A binder for this site on a bacterial DUF2442 domain-containing protein faces a mixed surface. Aromatic and aliphatic side chains lie among acidic residues and exposed loop backbone, so the binder has to cover the greasy parts without leaving polar groups buried and unpaired.

Target sequence: MVKITHLEVLEPFQLHLVFDDGVEKIIDGTQFIGEDSFTKPLADPLYFKQVQIYKNGRGIYWSNDYDICPDNLRYYIHAIETRSLQTTQVA

Starting binder, a nanobody (VHH): QVQLVESGGGLVQAGGSLRLSCAASGITFSKLNLAWYRQDPGKQRALVARITTGGYTIYDDSVKGRFTISRDNAKNTVHLQMNSLKPEDTAVYYCNAFDKYDFESYWGQGTQVTVSS

Computed backbone of the complex, before any changes:
């Protein structure tokens, strides 16, 4: 299971993620908006941007305990954009 | 076997309209978030519009007021009405369905939209 090392909300609903394997992804977070109590609040941009990384890097979550594991974000949820190159540092 | 089939793309003059349709077999759209993405040459796919299972809609700023996404769960289809088309709307358009329970994405083959000046 990969770990998430960085998370930023771009635009109201985009997730910029960096994983411990050095991959960088921008994911369209509107994919997760739904009708149930976990996913309906995600439609509010102010709520959506409250997303956090778990301390151990093993997921992202919102305050109502909706969470998404890193392997889904890294391997199964296809990105709007994937890159590993905005860093010039050997890292 | 899940299959998404897009139709309605083609060549149109600037200022014109097109209606894209996407029909599904092997999966039920009513439980899925549906979207249209587009891909410009040399770029990754970008969201154009999304409609949730409950009918909430989200649009990219560049298409707001010109494009309308809709779903017809009874017919298992999603549509994109594109009005006031511009040359910069030229792209391959992809139908997308996302299962938020399994985190599965389903994609159509893409349909070319070309807007001539």
């Amino acid at each position: 299971m990969v770990k998430i090392t960085h998370l930023e909300v771009l635009e109201p609903f985009q997730l910029h993620l960096v994983f411990d394997d050095g991959v960088e992804k921008i994911i369209d977070g509107t994919q997760f908006i739904g009708e149930d109590s976990f996913t309906k609040p995600l439609a509010d941009p102010l709520y959506f941007k409250q997303v956090q990384i778990y301390k151990n890097g093993r997921g992202i979550y919102w305050s109502n305990d909706y969470d998404i594991c890193p392997d889904n974000l890294r391997y199964y949820i296809h990105a709007i954009e994937t890159r590993s190159l905005q860093t010039t540092q050997v890292a | 076997q899940v299959q998404l089939v897009e139709s309605g793309g083609g060549l149109v003059q600037a200022g014109g309209s097109l209606r894209l349709s996407c029909a599904a077999s092997g999966i039920t759209f009513s439980k899925l978030n549906l979207a249209w993405y587009r891909q410009d040459p040399g770029k990754q796919r970008a969201l154009v519009a999304r409609i949730t299972t409950g009918g909430y809609t989200i649009y990219d700023d560049s298409v707001k007021g010109r494009f309308t996404i809709s779903r017809d769960n009874a017919k298992n289809t999603v549509h994109l009405q594109m009005n006031s088309l511009k040359p910069e709307d030229t792209a391959v358009y992809y139908c997308n369905a996302f299962d938020k329970y399994d985190f599965e994405s389903y994609w159509g083959q893409g349909t070319q939209v070309t807007v001539s000046s």

Structures and binding outcomes here all come from computation, with no measurement behind them. Numbering runs sequentially along each chain and follows no antibody scheme. Each design is compared with the parent sequence, the best so far, from which it is made.

The first design combines Tyr56→Trp in CDR2 with Ser105→Asn in CDR3. Tyr56 rests against the target's Ala43, and Ser105 only grazes its Gln31. The pair is predicted to impair binding. No reliable bound arrangement emerges, and the effects of the two edits cannot be separated.

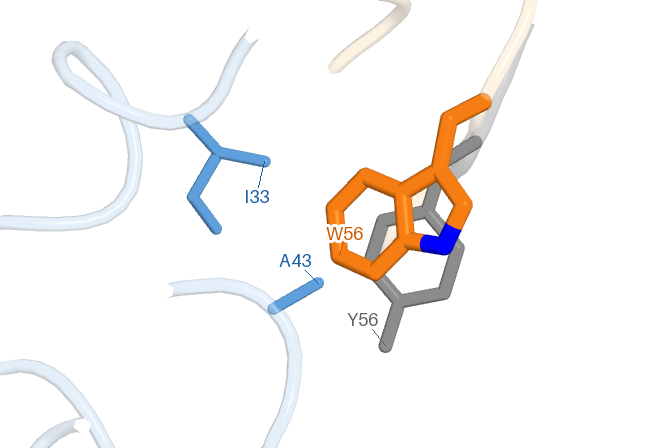
Tyr56→Trp, with the old side chain in gray, the new one in orange, and target residues Ile33 and Ala43 in blue. These views use one predicted model apiece and draw its polar contacts as dashes; a bond that most other predictions lack is treated as absent in the text.

Phe98→Glu replaces a CDR3 ring that lies against Gln31 and Phe32 in a target helix. This design is a poorer predicted binder, and its placement is uncertain. A carboxylate is probably a poor substitute for a nonpolar ring beside the target's phenylalanine.

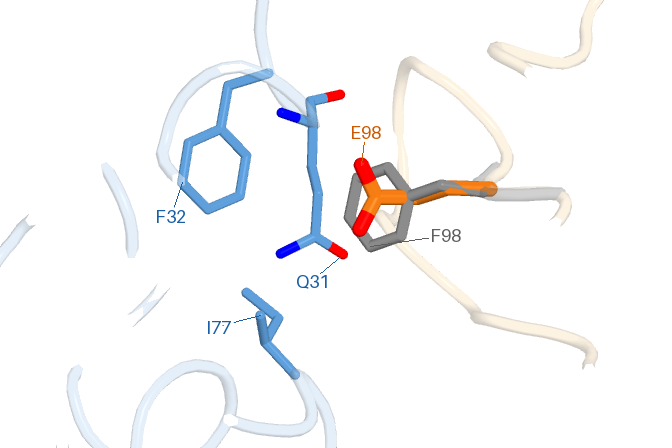
Phe98→Glu, overlaid on the parent's pose, with target Gln31, Phe32 and Ile77.

Also in CDR3, Lys100→Pro changes a residue that touches the target's Gly34 and Thr39. The edit is predicted to stabilize the complex and enters the parent sequence. Proline sits against target Phe32, and its backbone hydrogen-bonds to target Tyr66. In the binder's framework, Tyr37 and Arg45 gain contact with target His78, while Tyr37 loses its hydrogen bond to target Asp28. Proline's restricted backbone may hold the loop in a shape that suits the aromatic patch.

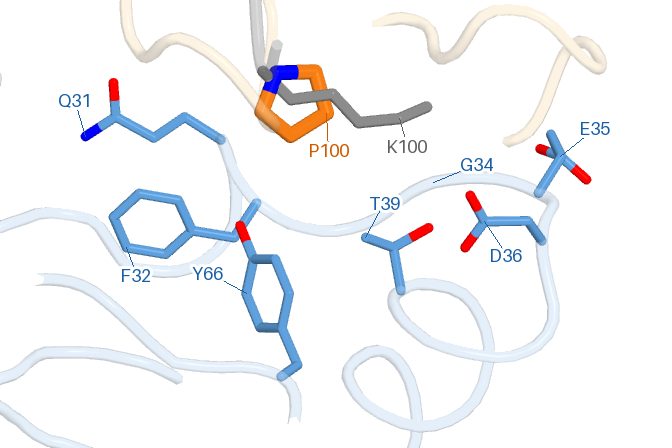
Lys100→Pro with nearby target residues, including Phe32, Gly34, Thr39 and Tyr66.

Phe103→Leu alters the CDR3 side chain nestled among the target's Phe32, Ile68, Asn72 and Ile77. Predicted binding is essentially unchanged, and the parent sequence keeps phenylalanine. Leucine retains these contacts except Ile77, while the binder's Tyr101 stops packing against target Thr39 and Tyr66. A branched hydrocarbon apparently does much of the ring's job.

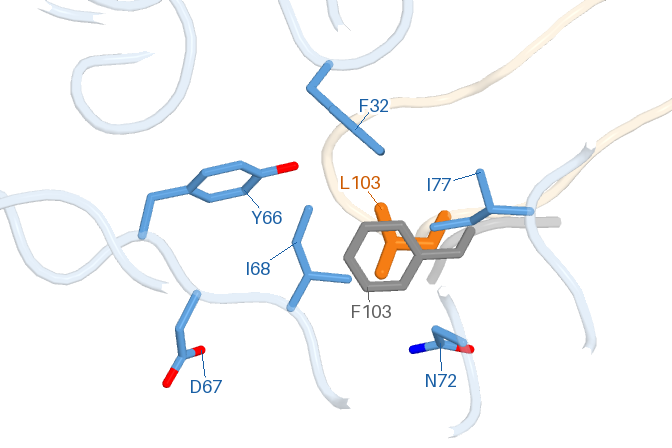
Phe103→Leu among target residues including Phe32, Ile68, Asn72 and Ile77.

The next design pairs Arg50→Lys in CDR2 with Tyr101→Phe in CDR3. Arg50 forms a salt bridge with target Asp28, hydrogen-bonds to Thr30 and lies along Thr30 and Gln31. Tyr101 hydrogen-bonds to target Asp36 and packs against it, Thr39 and Tyr66. The design comes out far behind in the prediction, with no dependable pose. Lysine has less reach and fewer hydrogen-bonding options than arginine, and phenylalanine lacks the hydroxyl, so either edit could cost a polar contact.

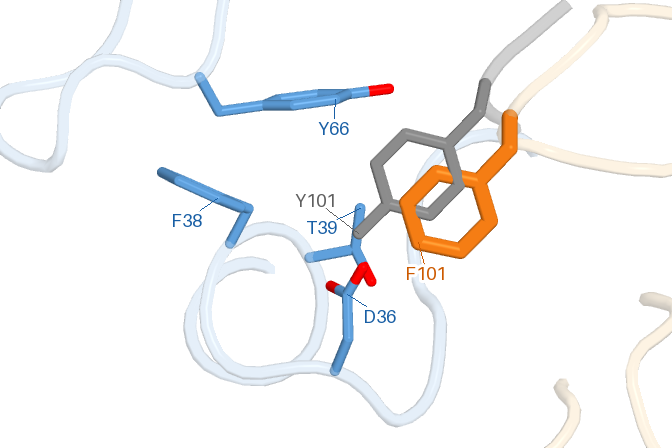
Tyr101→Phe with target Asp36, Phe38, Thr39 and Tyr66.

Gly54→Ser adds a side chain where the CDR2 backbone hydrogen-bonds to Glu35 in a target loop. It is predicted to destabilize the complex greatly, and the binder cannot be placed with confidence. The turn may need a backbone conformation that glycine adopts most easily.

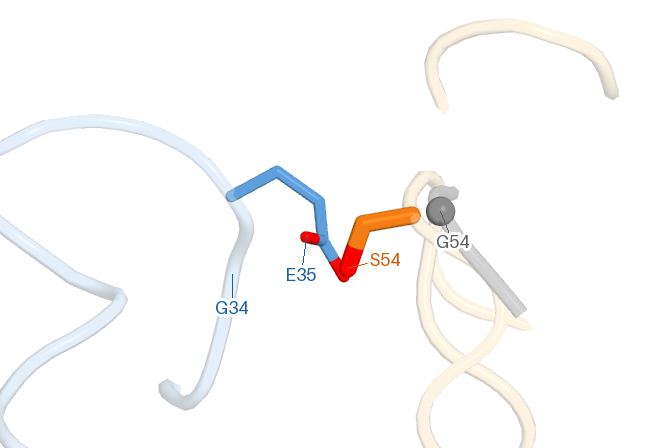
Gly54→Ser, overlaid on the parent's pose, with target Gly34 and Glu35.

Phe98→Tyr adds a hydroxyl to the ring that now contacts target Gln31, Phe32 and Ile77. The result is a much poorer predicted binder whose contacts cannot be assigned. Together with the glutamate design, this suggests that the spot has little tolerance for a polar group.

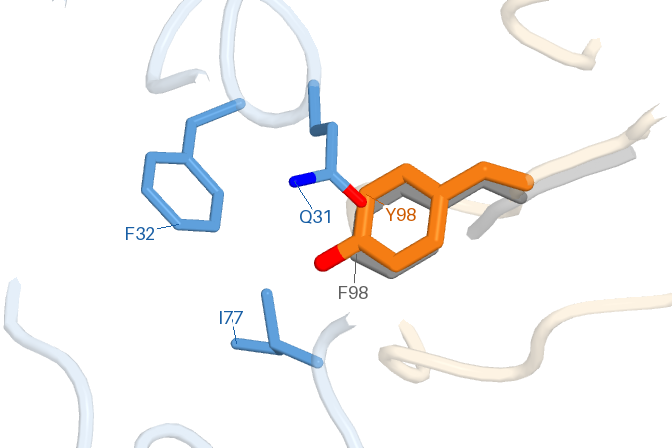
Phe98→Tyr beside target Gln31, Phe32 and Ile77.

Gly54→Thr puts a branched side chain on the residue whose backbone bonds to target Glu35. It scores below the parent sequence, again without a trustworthy pose. The penalty is milder than for the smaller serine, so loss of glycine's backbone freedom seems a better explanation than bulk alone.

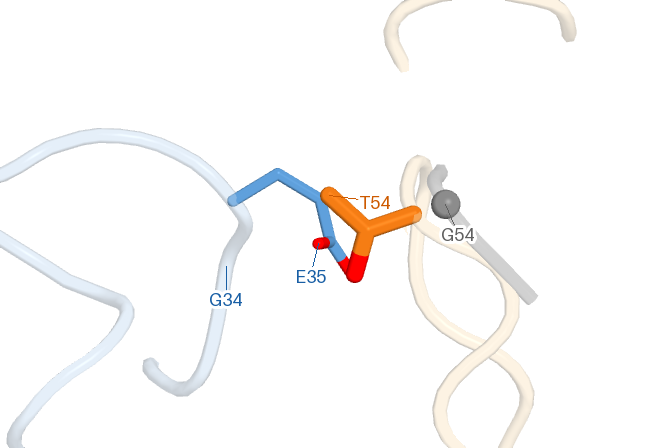
Gly54→Thr, superposed on the parent's pose, with target Gly34 and Glu35.

Phe103→Thr puts a small polar residue in place of the ring contacting target Phe32, Ile68, Asn72 and Ile77. The edit is predicted to impair binding severely, and no clear binding mode remains. Unlike leucine, threonine probably offers too little hydrocarbon to cover this patch.

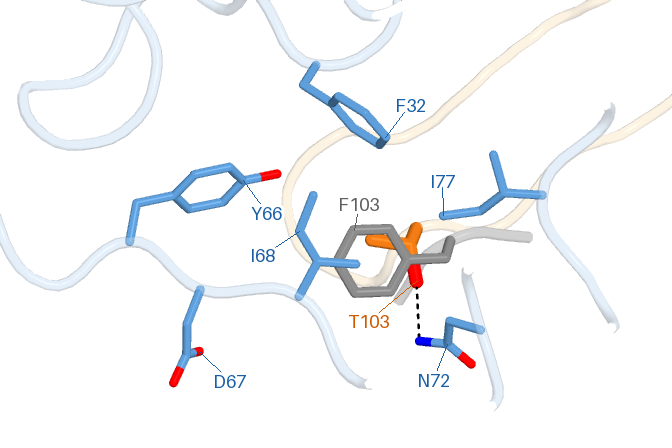
Phe103→Thr with target residues including Phe32, Ile68, Asn72 and Ile77.

In CDR2, Ile58→Thr changes a side chain that leans on target Thr30. This design scores far below the parent sequence, and its position on the target is unresolved. Threonine keeps the branching but is shorter and more polar, which suggests that this modest nonpolar contact matters.

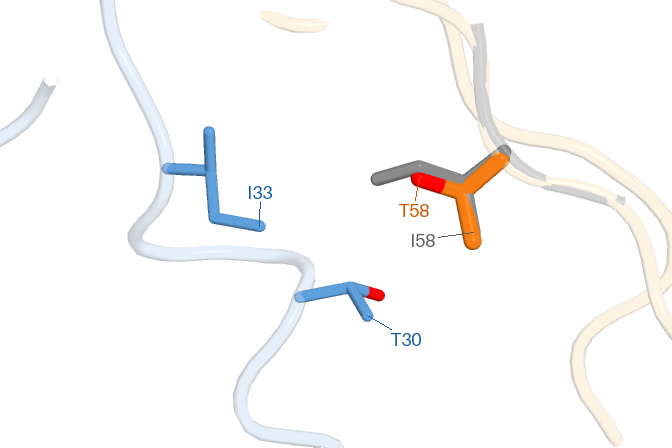
Ile58→Thr, overlaid on the parent's pose, with target Thr30 and Ile33.

Thr53→Asn edits a CDR2 residue that only brushes target Glu35. The design comes out ahead in the prediction and becomes the parent sequence. Asn53 hydrogen-bonds to the backbone of Glu35, plausibly because its amide reaches farther than threonine's hydroxyl. The binder's Pro100 and Phe103 gain packing with target Thr39 and Tyr66, respectively. Meanwhile, its Gly54 loses the bond to Glu35, and its Arg45 no longer packs against target His78.

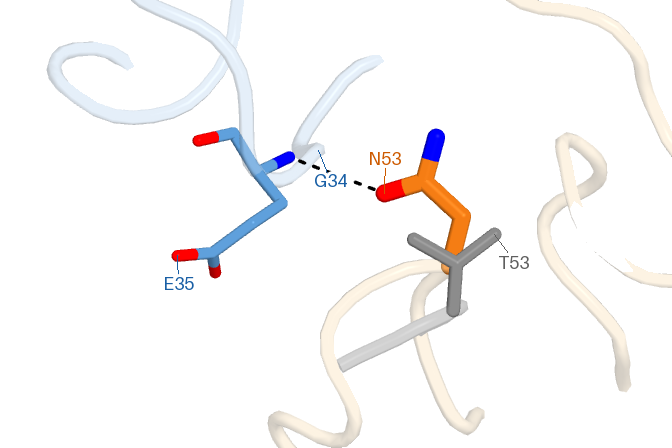
Thr53→Asn beside target Gly34 and Glu35.

Phe103→Met substitutes an unbranched chain for the ring now touching target Phe32, Tyr66, Ile68, Asn72 and Ile77. It is predicted to destabilize the complex strongly and yields no reliable pose. Since leucine is tolerated, albeit in an earlier parent sequence, shape and limited flexibility probably matter alongside hydrophobicity.

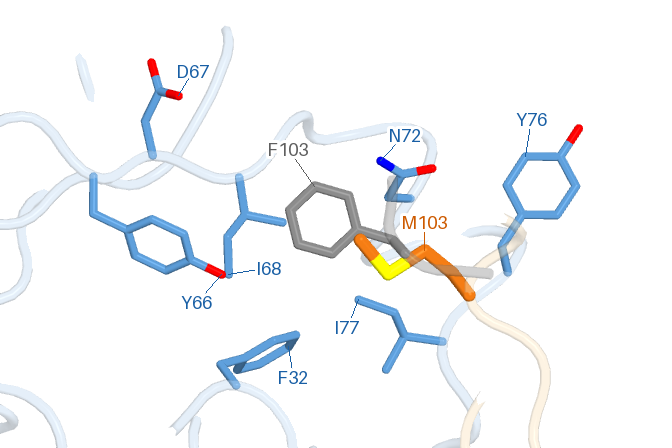
Phe103→Met among target residues including Phe32, Tyr66, Ile68, Asn72 and Ile77.

Tyr101→Arg and Ser105→Gly come together in CDR3. Tyr101 hydrogen-bonds to target Asp36 and lies against it, Phe38, Thr39 and Tyr66, whereas Ser105 has no lasting target contact. The pair is predicted to improve binding, and both edits are carried forward. Arg101 forms a salt bridge with Asp36 and keeps the Phe38 contact, Gly105 has no consistent partner, and the binder's Gln44 gains a hydrogen bond to target Thr82. Charge pairing is a plausible cause, but glycine could also help by changing the loop's shape.

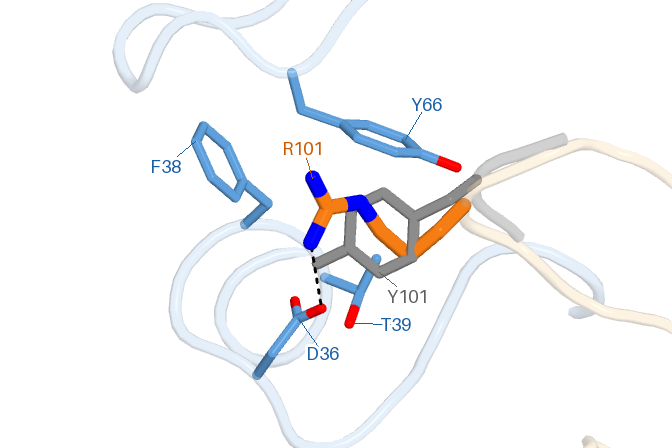
Tyr101→Arg with target Asp36, Phe38, Thr39 and Tyr66.

Ile58→His introduces an imidazole where isoleucine meets target Thr30. The design falls behind the parent sequence in the prediction. His58 makes no persistent target contact, although the binder's Arg101 adds packing against target Asp36. As with threonine, a more polar side chain seems unable to reproduce isoleucine's fit.

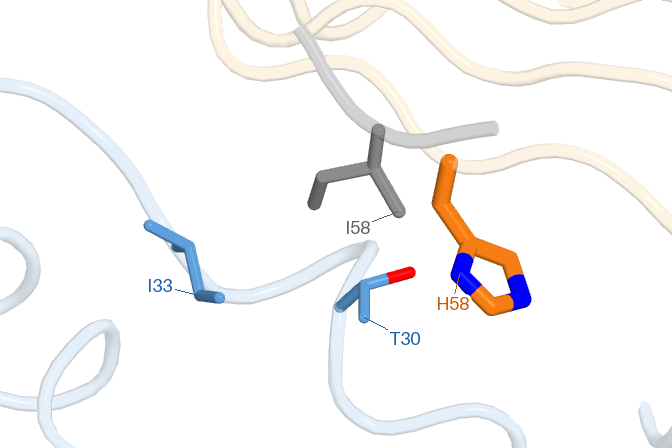
Ile58→His with target Thr30 and Ile33.

Another design joins Tyr56→Gln with Phe98→Tyr. Tyr56 by now has no regular partner on the target, while Phe98 still meets its Gln31, Phe32 and Ile77. The design scores far below the parent sequence and has no well-defined pose. The earlier result for Phe98→Tyr alone suggests that it could account for the drop, leaving the effect of Gln56 unknown.

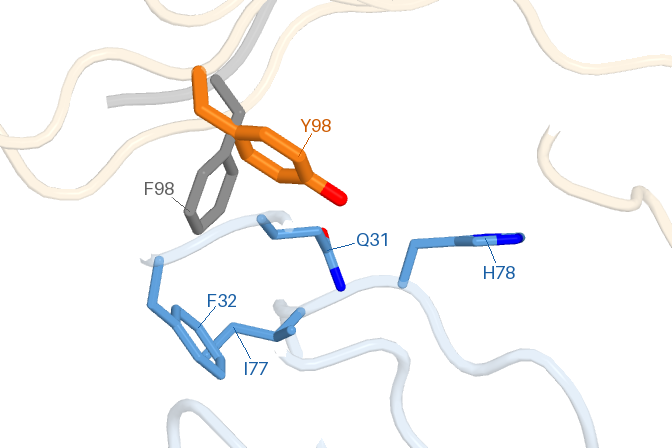
Phe98→Tyr, overlaid on the parent's pose, with target Gln31, Phe32, Ile77 and His78.

Asp102→Ser changes a CDR3 residue with no sustained target contact. The design is a far better predicted binder, and the edit is kept. Serine has no such contact either, so contacts do not explain the gain. Removing a negative charge may ease the approach to an acidic site or alter the loop's preferred conformation.

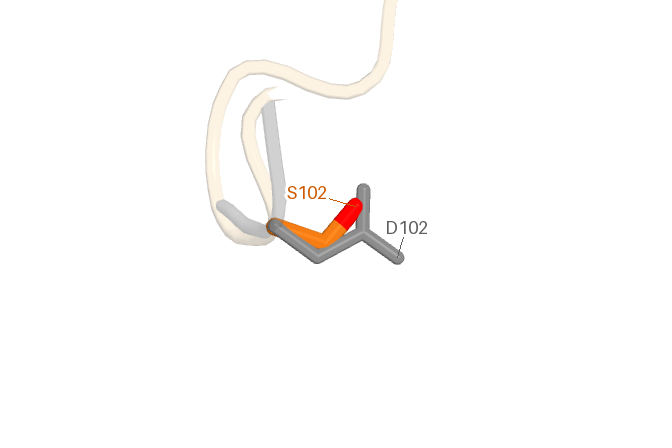
Asp102→Ser, with no target residue near enough to be drawn.

The best design overall carries Thr53→Asn, Lys100→Pro, Tyr101→Arg, Asp102→Ser and Ser105→Gly. It is a much better predicted binder than the starting nanobody, and its interface is modelled with confidence.

Final sequence: QVQLVESGGGLVQAGGSLRLSCAASGITFSKLNLAWYRQDPGKQRALVARITNGGYTIYDDSVKGRFTISRDNAKNTVHLQMNSLKPEDTAVYYCNAFDPRSFEGYWGQGTQVTVSS

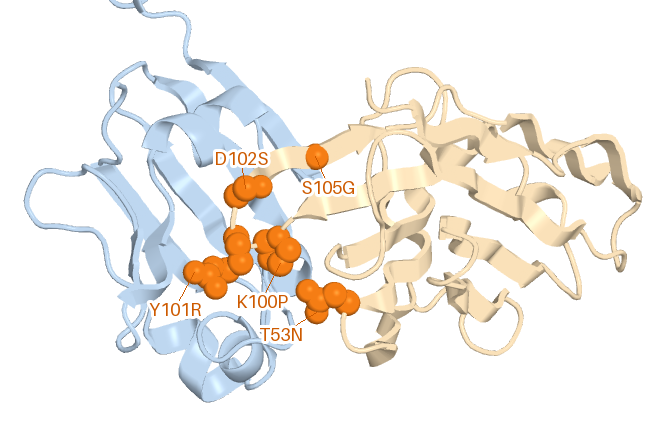
The whole final complex, with the target in pale blue, the binder in pale orange and side chains that differ from the start as orange spheres.

The predictions favor a CDR3 that covers the patch around target Phe32 with well-fitting nonpolar side chains: phenylalanine at 98, proline at 100, and phenylalanine at 103, where leucine does about as well. Next to these, they favor neutral serine over aspartate at 102, and Arg101 facing target Asp36, though that arginine is tested only together with Gly105.

In CDR2, the favored binder has Ile58 against target Thr30, Asn53 bonded to the backbone of target Glu35, and glycine at 54. It retains the Arg50 salt bridge to target Asp28, hydrogen bonds from CDR1 Asn33 to the target backbone, and framework contacts with target His78, none of which is tested in isolation. The predictions argue against polar replacements at binder positions 58 and 98, serine or threonine at 54, threonine or methionine at 103, and the combination of Lys50 with Phe101.